Nanobody replacements against an ABM domain-containing protein

Target, an ABM domain-containing protein from Alphaproteobacteria: MSYAVWAEVPIKSEHFEAACEAVADIVVETRGEAGCHRFEPYRAADGSPTVLIHERWNDRAAFDFHHAQDYTRAVYRKYEDWLSGPVRIRELSDLSER

Starting binder, a 124-residue nanobody: QWQLVESGGGLVQAGGSLRLSCTASGRSISIYNMGWYRQTAGNEREWVAYITRGGSTFYADSVKGRFTISRDNAKNTVYLQMNSLKPEDTAVYYCAAADPNYLYTVDPEFVDSWGQGTPVTVSS

The site on the target spans helical residues (Arg60, Phe63, Asp64, His67, Tyr76, Tyr79, Glu80), a loop from Leu83 to Val87, and the following strand, which carries Arg88 and Ile89. The binder's CDR3 loop lies across all three regions, while CDR2 faces Glu80 and the target loop. Numbering is sequential along each chain and follows no antibody scheme. Every structure and outcome here is a computed view of the interface, with no laboratory measurement behind it. Each design is made from, and compared with, the best so far, called the reference.

1. A98D replaces a CDR3 alanine that has no lasting contact with the target. The binder bearing A98D is predicted to outperform the starting reference. Asp98 makes no lasting contact either, but binder Asp99 gains a salt bridge to target Arg60, despite nearing the like-charged Asp64. Binder Leu103 also takes over from Tyr102 against target His67. The benefit may be indirect, through a rearranged CDR3. A98D is carried forward.

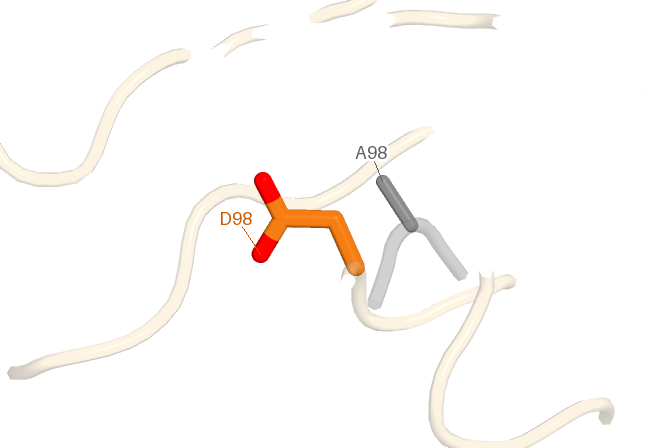
A98D, with the old side chain gray and the new one orange; target residues, blue in close-ups, are too distant to be drawn. The close-ups each come from a single predicted structure, whose polar contacts are dashed; the text goes by what most predictions agree on, which may be fewer bonds.

2. F58I changes a CDR2 phenylalanine that rests on target Leu83, Ser84, Gly85 and Pro86. The F58I variant loses predicted affinity. Ile58 reaches only Leu83 and Gly85, suggesting that a branched side chain covers this loop less well than a flat ring.

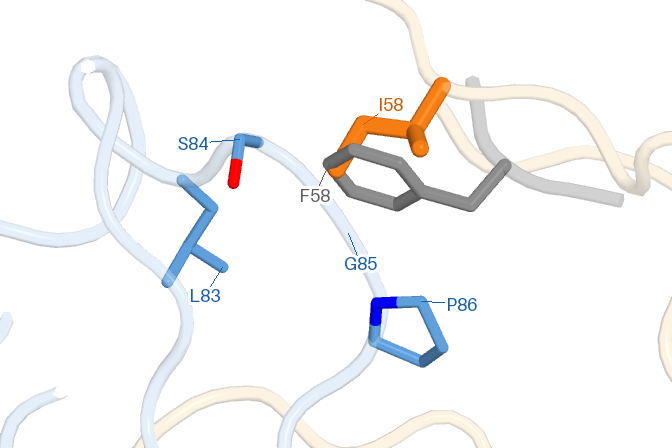
F58I beside target Leu83, Ser84, Gly85 and Pro86.

3. F58S puts a small polar residue in place of the same ring on the target loop. The replacement is expected to make binding far worse. No reliable binding pose emerges, so lost loop coverage is only a plausible explanation.

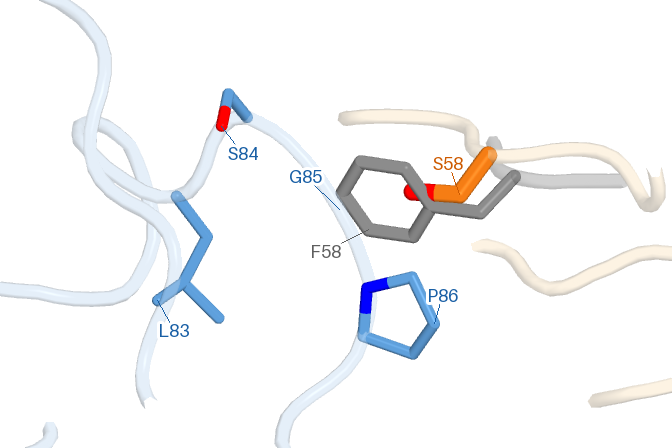
F58S with the target loop from Leu83 to Pro86.

4. V106I and F110N both alter CDR3, where Val106 touches target Pro86 and Arg88, and Phe110 meets target Arg60, Phe63 and Ile89. This variant is predicted to bind far worse. It cannot be placed on the target with confidence. Lost aromatic packing or crowding by isoleucine could be responsible, but the two are not separated.

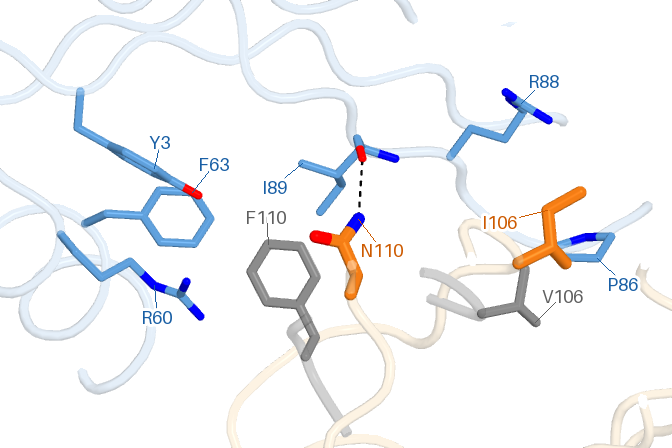
V106I and F110N with target Tyr3, Arg60, Phe63, Pro86, Arg88 and Ile89.

5. L103S comes with D107Y, again in CDR3. Leu103 lies against target Phe63, His67 and Tyr76, while Asp107 forms a salt bridge with target Arg88 and a hydrogen bond to the Ile89 backbone. The computed call is far worse. The pose is too uncertain to read, and losing either the hydrophobic side chain or the charge could contribute.

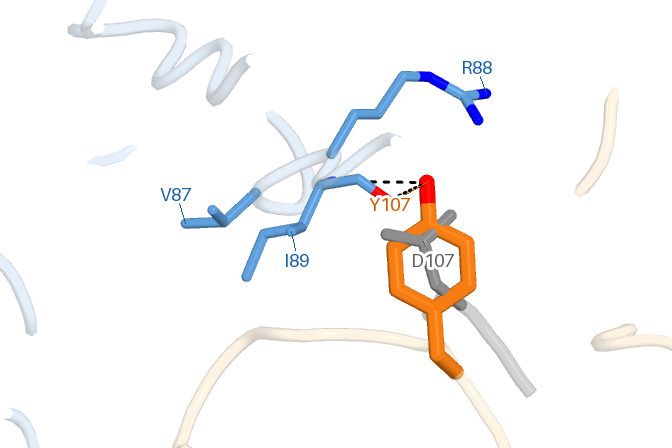
D107Y near target Val87, Arg88 and Ile89.

6. F58L offers the target's Leu83 to Pro86 stretch an aliphatic side chain in place of the ring. When it is applied, binding is expected to weaken. Leu58 retains target Leu83, Ser84 and Gly85 but misses Pro86. Aromatic rings often stack well on proline, so hydrophobicity alone seems insufficient.

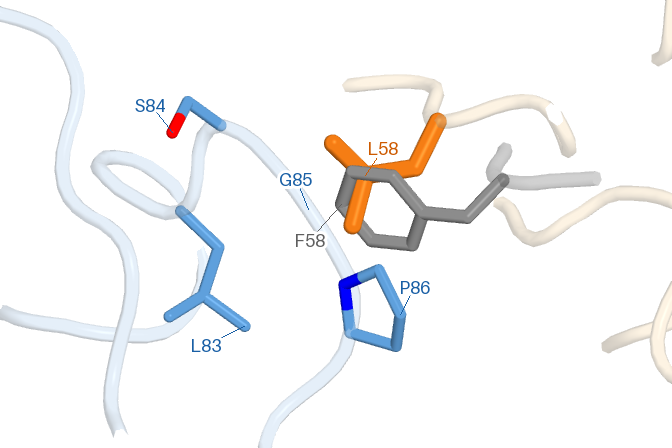
F58L alongside target Leu83, Ser84, Gly85 and Pro86.

7. G54H and D107Q replace a CDR2 glycine, whose backbone hydrogen-bonds to target Glu80, and the aspartate paired with target Arg88. The binder bearing both is predicted to perform like the reference, and neither is kept. His54 hydrogen-bonds to Glu80 and rests against it. Gln107 lacks the salt bridge but still touches Arg88 and bonds to the target's Ile89 backbone. The charge may be dispensable, unless His54 compensates for its loss.

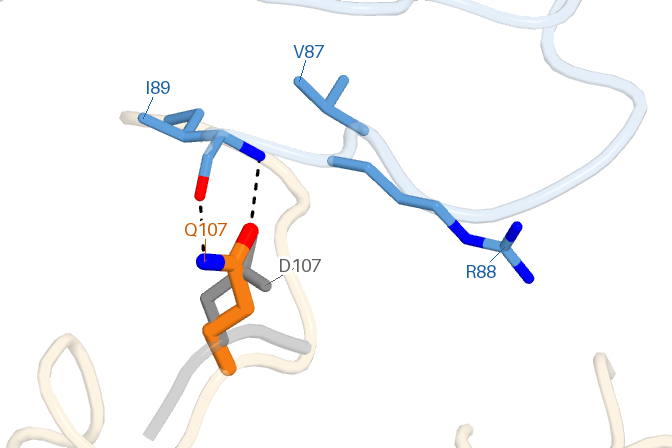
D107Q with target Val87, Arg88 and Ile89.

8. R53E and F58I alter CDR2, where Arg53 forms a salt bridge with target Glu80 and Phe58 covers the target loop. The variant loses a great deal of predicted affinity. Glu53 has no stable partner, and Ile58 again touches only target Leu83 and Gly85. Since the drop exceeds that of F58I alone, the charge reversal near Glu80 probably adds to the cost.

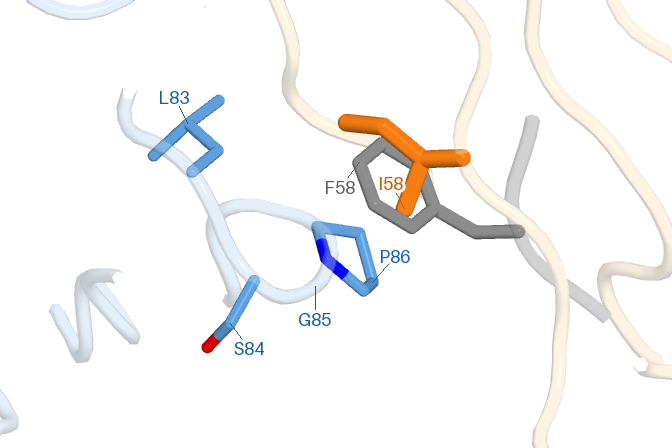
F58I facing target residues Leu83 to Pro86.

9. L103P and D112E are both in CDR3. Leu103 contacts target Phe63, His67 and Tyr76, whereas Asp112 has no consistent target partner. Together the replacements improve modelled binding. Pro103 touches only Tyr76, and Glu112 stays unengaged. Binder Tyr102 regains target Phe63, and binder Thr52 and Ser56 hydrogen-bond to target Glu80, while binder Arg53 and Asp99 lose their salt bridges. Proline may stiffen CDR3 in a useful shape, though neither replacement is tested alone. Both enter the reference.

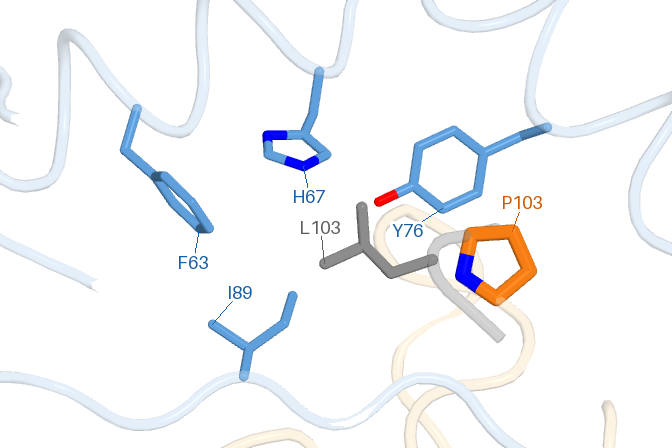
L103P with target Phe63, His67, Tyr76 and Ile89.

10. T105D replaces a CDR3 threonine that leans on target Ile89. The T105D variant is expected to bind far worse. Asp105 hydrogen-bonds to the Ile89 backbone, but binder Tyr104 loses its contact with target Tyr79 and its hydrogen bond to Glu80. A charge may be poorly accommodated beside this hydrophobic part of the strand.

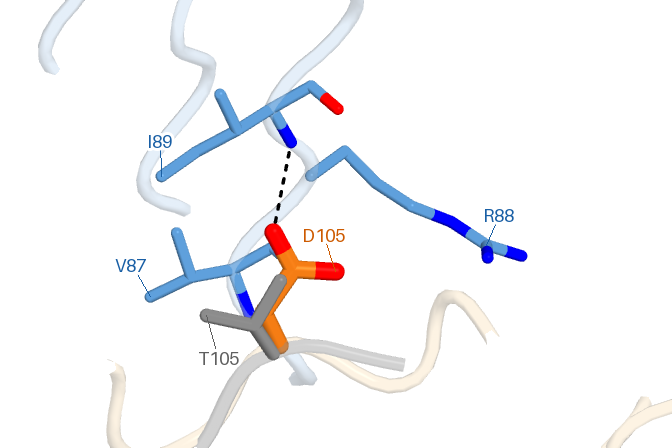
T105D next to target Val87, Arg88 and Ile89.

11. F58T exchanges the ring spanning target Leu83 to Pro86 for a short, branched, polar side chain. The prediction is far weaker binding. Thr58 touches only target Gly85, probably because it is too small to cover the loop.

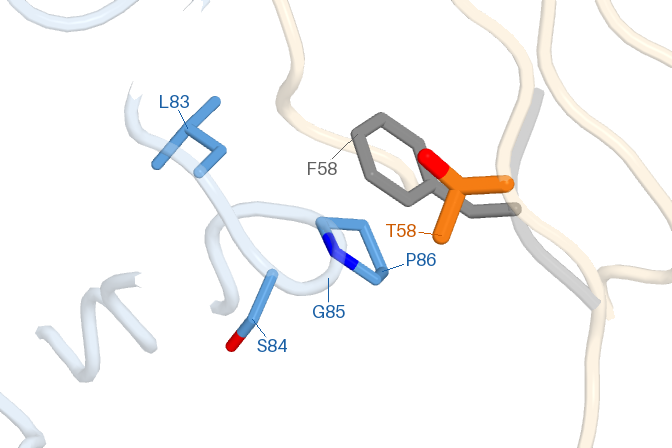
F58T with target Leu83, Ser84, Gly85 and Pro86.

12. E109S shortens a CDR3 glutamate that only grazes target Ile89. With it applied, the modelled interaction weakens. Ser109 has no persistent contact. Binder Thr52 and Ser56 lose their hydrogen bonds to target Glu80, and binder Tyr104 leaves target Tyr79. The contacts at position 109 itself do not explain the result.

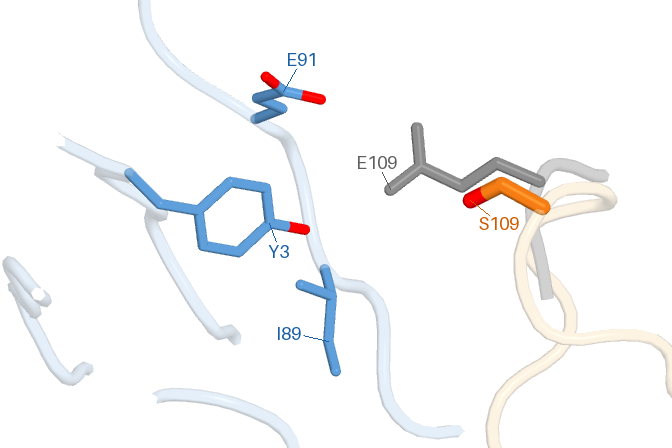
E109S near target Tyr3, Ile89 and Glu91.

13. D107Y, now alone, replaces the aspartate that pairs with target Arg88 and bonds to the Ile89 backbone. The binder bearing it is predicted to fall far below the reference. Tyr107 still touches both residues but makes neither polar interaction. Set beside the glutamine of design 7, this suggests that the backbone bond, or a slimmer side chain, matters more than the charge.

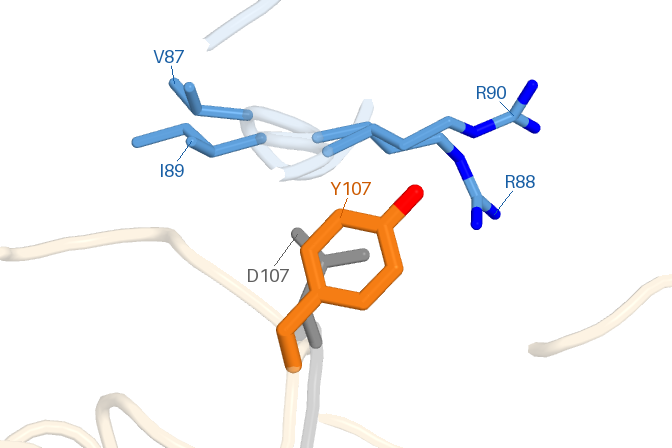
D107Y along target Val87, Arg88, Ile89 and Arg90.

14. T105V and V106T swap two similarly shaped CDR3 neighbours. Thr105 touches target Ile89, and Val106 sits against target Pro86 and Arg88 while pairing backbone to backbone with Val87. The variant loses computed affinity. Val105 adds contact with target Val87, and Thr106 keeps the backbone bond but leaves Arg88. The placement of the hydroxyl may matter, although either replacement could cause the loss.

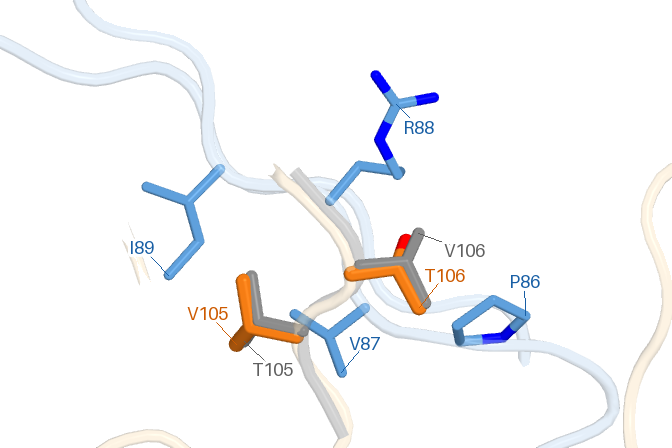
T105V and V106T with target Pro86, Val87, Arg88 and Ile89.

15. T105W puts a large aromatic residue where threonine meets target Ile89. It makes predicted binding far worse. Trp105 reaches target Phe63, His67, Tyr76, Val87 and Ile89, and hydrogen-bonds to Tyr76. However, packing is lost between binder Tyr104 and target Tyr79, and between binder Asp107 and target Arg88. The bulk probably gains its contacts at the expense of its neighbours' fit.

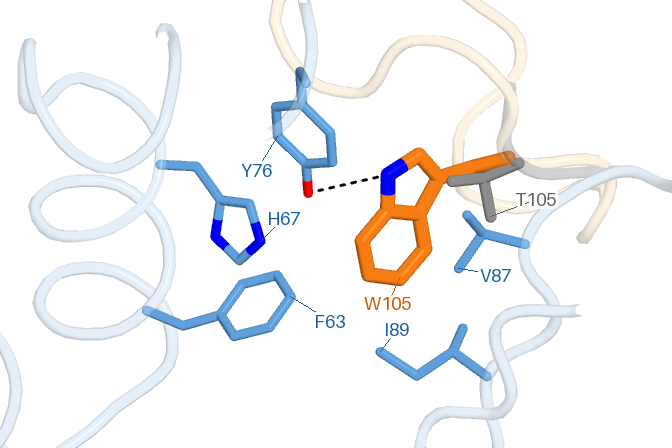
T105W among target Phe63, His67, Tyr76, Val87 and Ile89.

16. P103W replaces the CDR3 proline resting on target Tyr76. The P103W variant is modelled as binding far worse. Trp103 meets target His67 instead, and binder Thr52 and Ser56 lose their bonds to target Glu80. Extra bulk, a freer backbone or both may shift the binder.

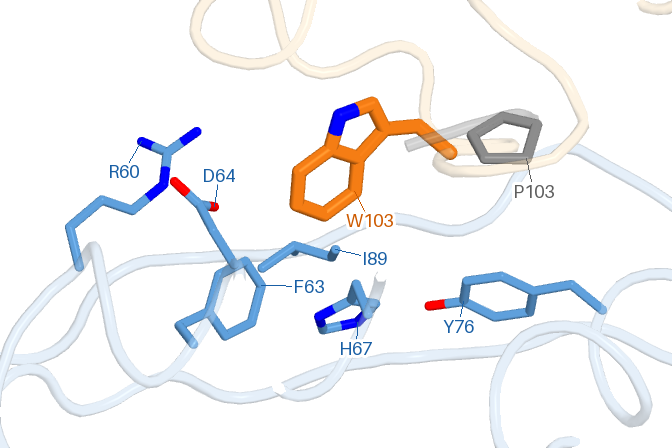
P103W with target Arg60, Phe63, Asp64, His67, Tyr76 and Ile89.

17. S56N lengthens a CDR2 residue that hydrogen-bonds to target Glu80. The computed call is better. Asn56 bonds to both the side chain and the backbone of Glu80, with no contact changes elsewhere. The amide's longer reach probably allows the added bond. S56N joins the reference.

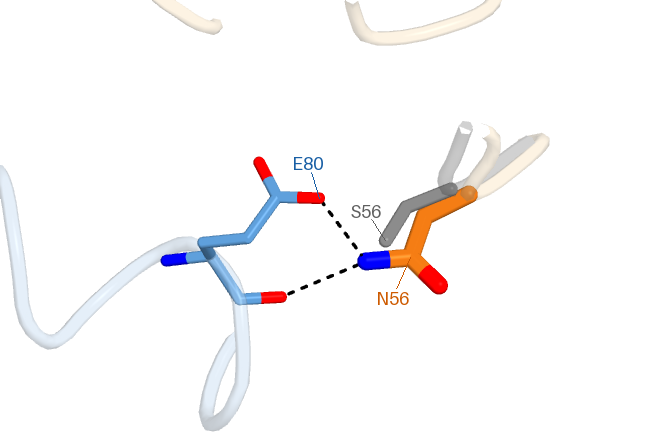
S56N beside target Glu80.

18. F58N puts an amide in place of the ring lying on target Leu83 to Pro86. When it is applied, the hold on the target is expected to weaken. Asn58 touches only target Gly85, again pointing to lost loop coverage. Binder Tyr50 picks up target Pro86, which may soften the loss.

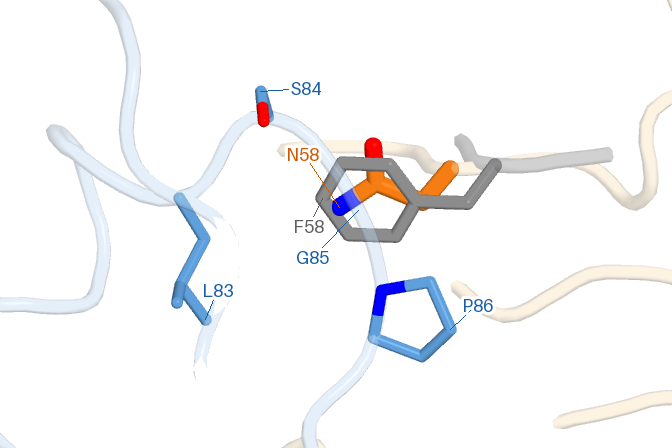
F58N with the target's Leu83, Ser84, Gly85 and Pro86.

Design 17 is the best overall, carrying S56N, A98D, L103P and D112E. It is predicted to bind far better than the starting nanobody, and its interface is modelled with confidence.

Final sequence: QWQLVESGGGLVQAGGSLRLSCTASGRSISIYNMGWYRQTAGNEREWVAYITRGGNTFYADSVKGRFTISRDNAKNTVYLQMNSLKPEDTAVYYCAADDPNYPYTVDPEFVESWGQGTPVTVSS

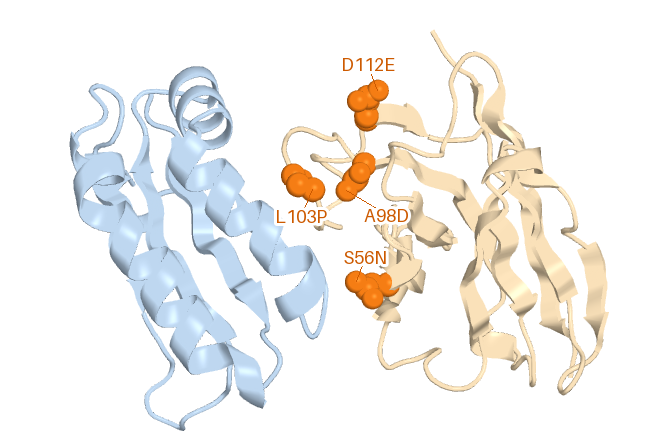
The whole final complex, with the target pale blue, the binder pale orange and the side chains that differ from the start as orange spheres.

Against this target, the predictions favor a binder that covers the Leu83 to Pro86 loop with phenylalanine at position 58, since every smaller, nonaromatic replacement tried fares worse. They also favor hydrogen-bond donors around target Glu80, supplied by binder Thr52, Asn56 and Tyr104.

In CDR3, the favored arrangement sets binder Tyr102, Pro103 and Tyr104 against the target helices, with Phe110 on target Phe63 and Ile89. The tyrosines are never varied, and Phe110 only in a pair. Binder positions 105 and 106 appear to suit compact, uncharged threonine and valine, with backbone pairing to target Val87. Position 107 appears to need a side chain that can bond to the target's Ile89 backbone. Binder Asp98 and Glu109 seem to help indirectly.

The predictions argue against tryptophan at binder positions 103 and 105, aspartate at 105, tyrosine at 107 and, probably, a negative charge at 53. They favor modest side chains that preserve the fit of CDR3's middle over bulky ones that simply touch more of the target.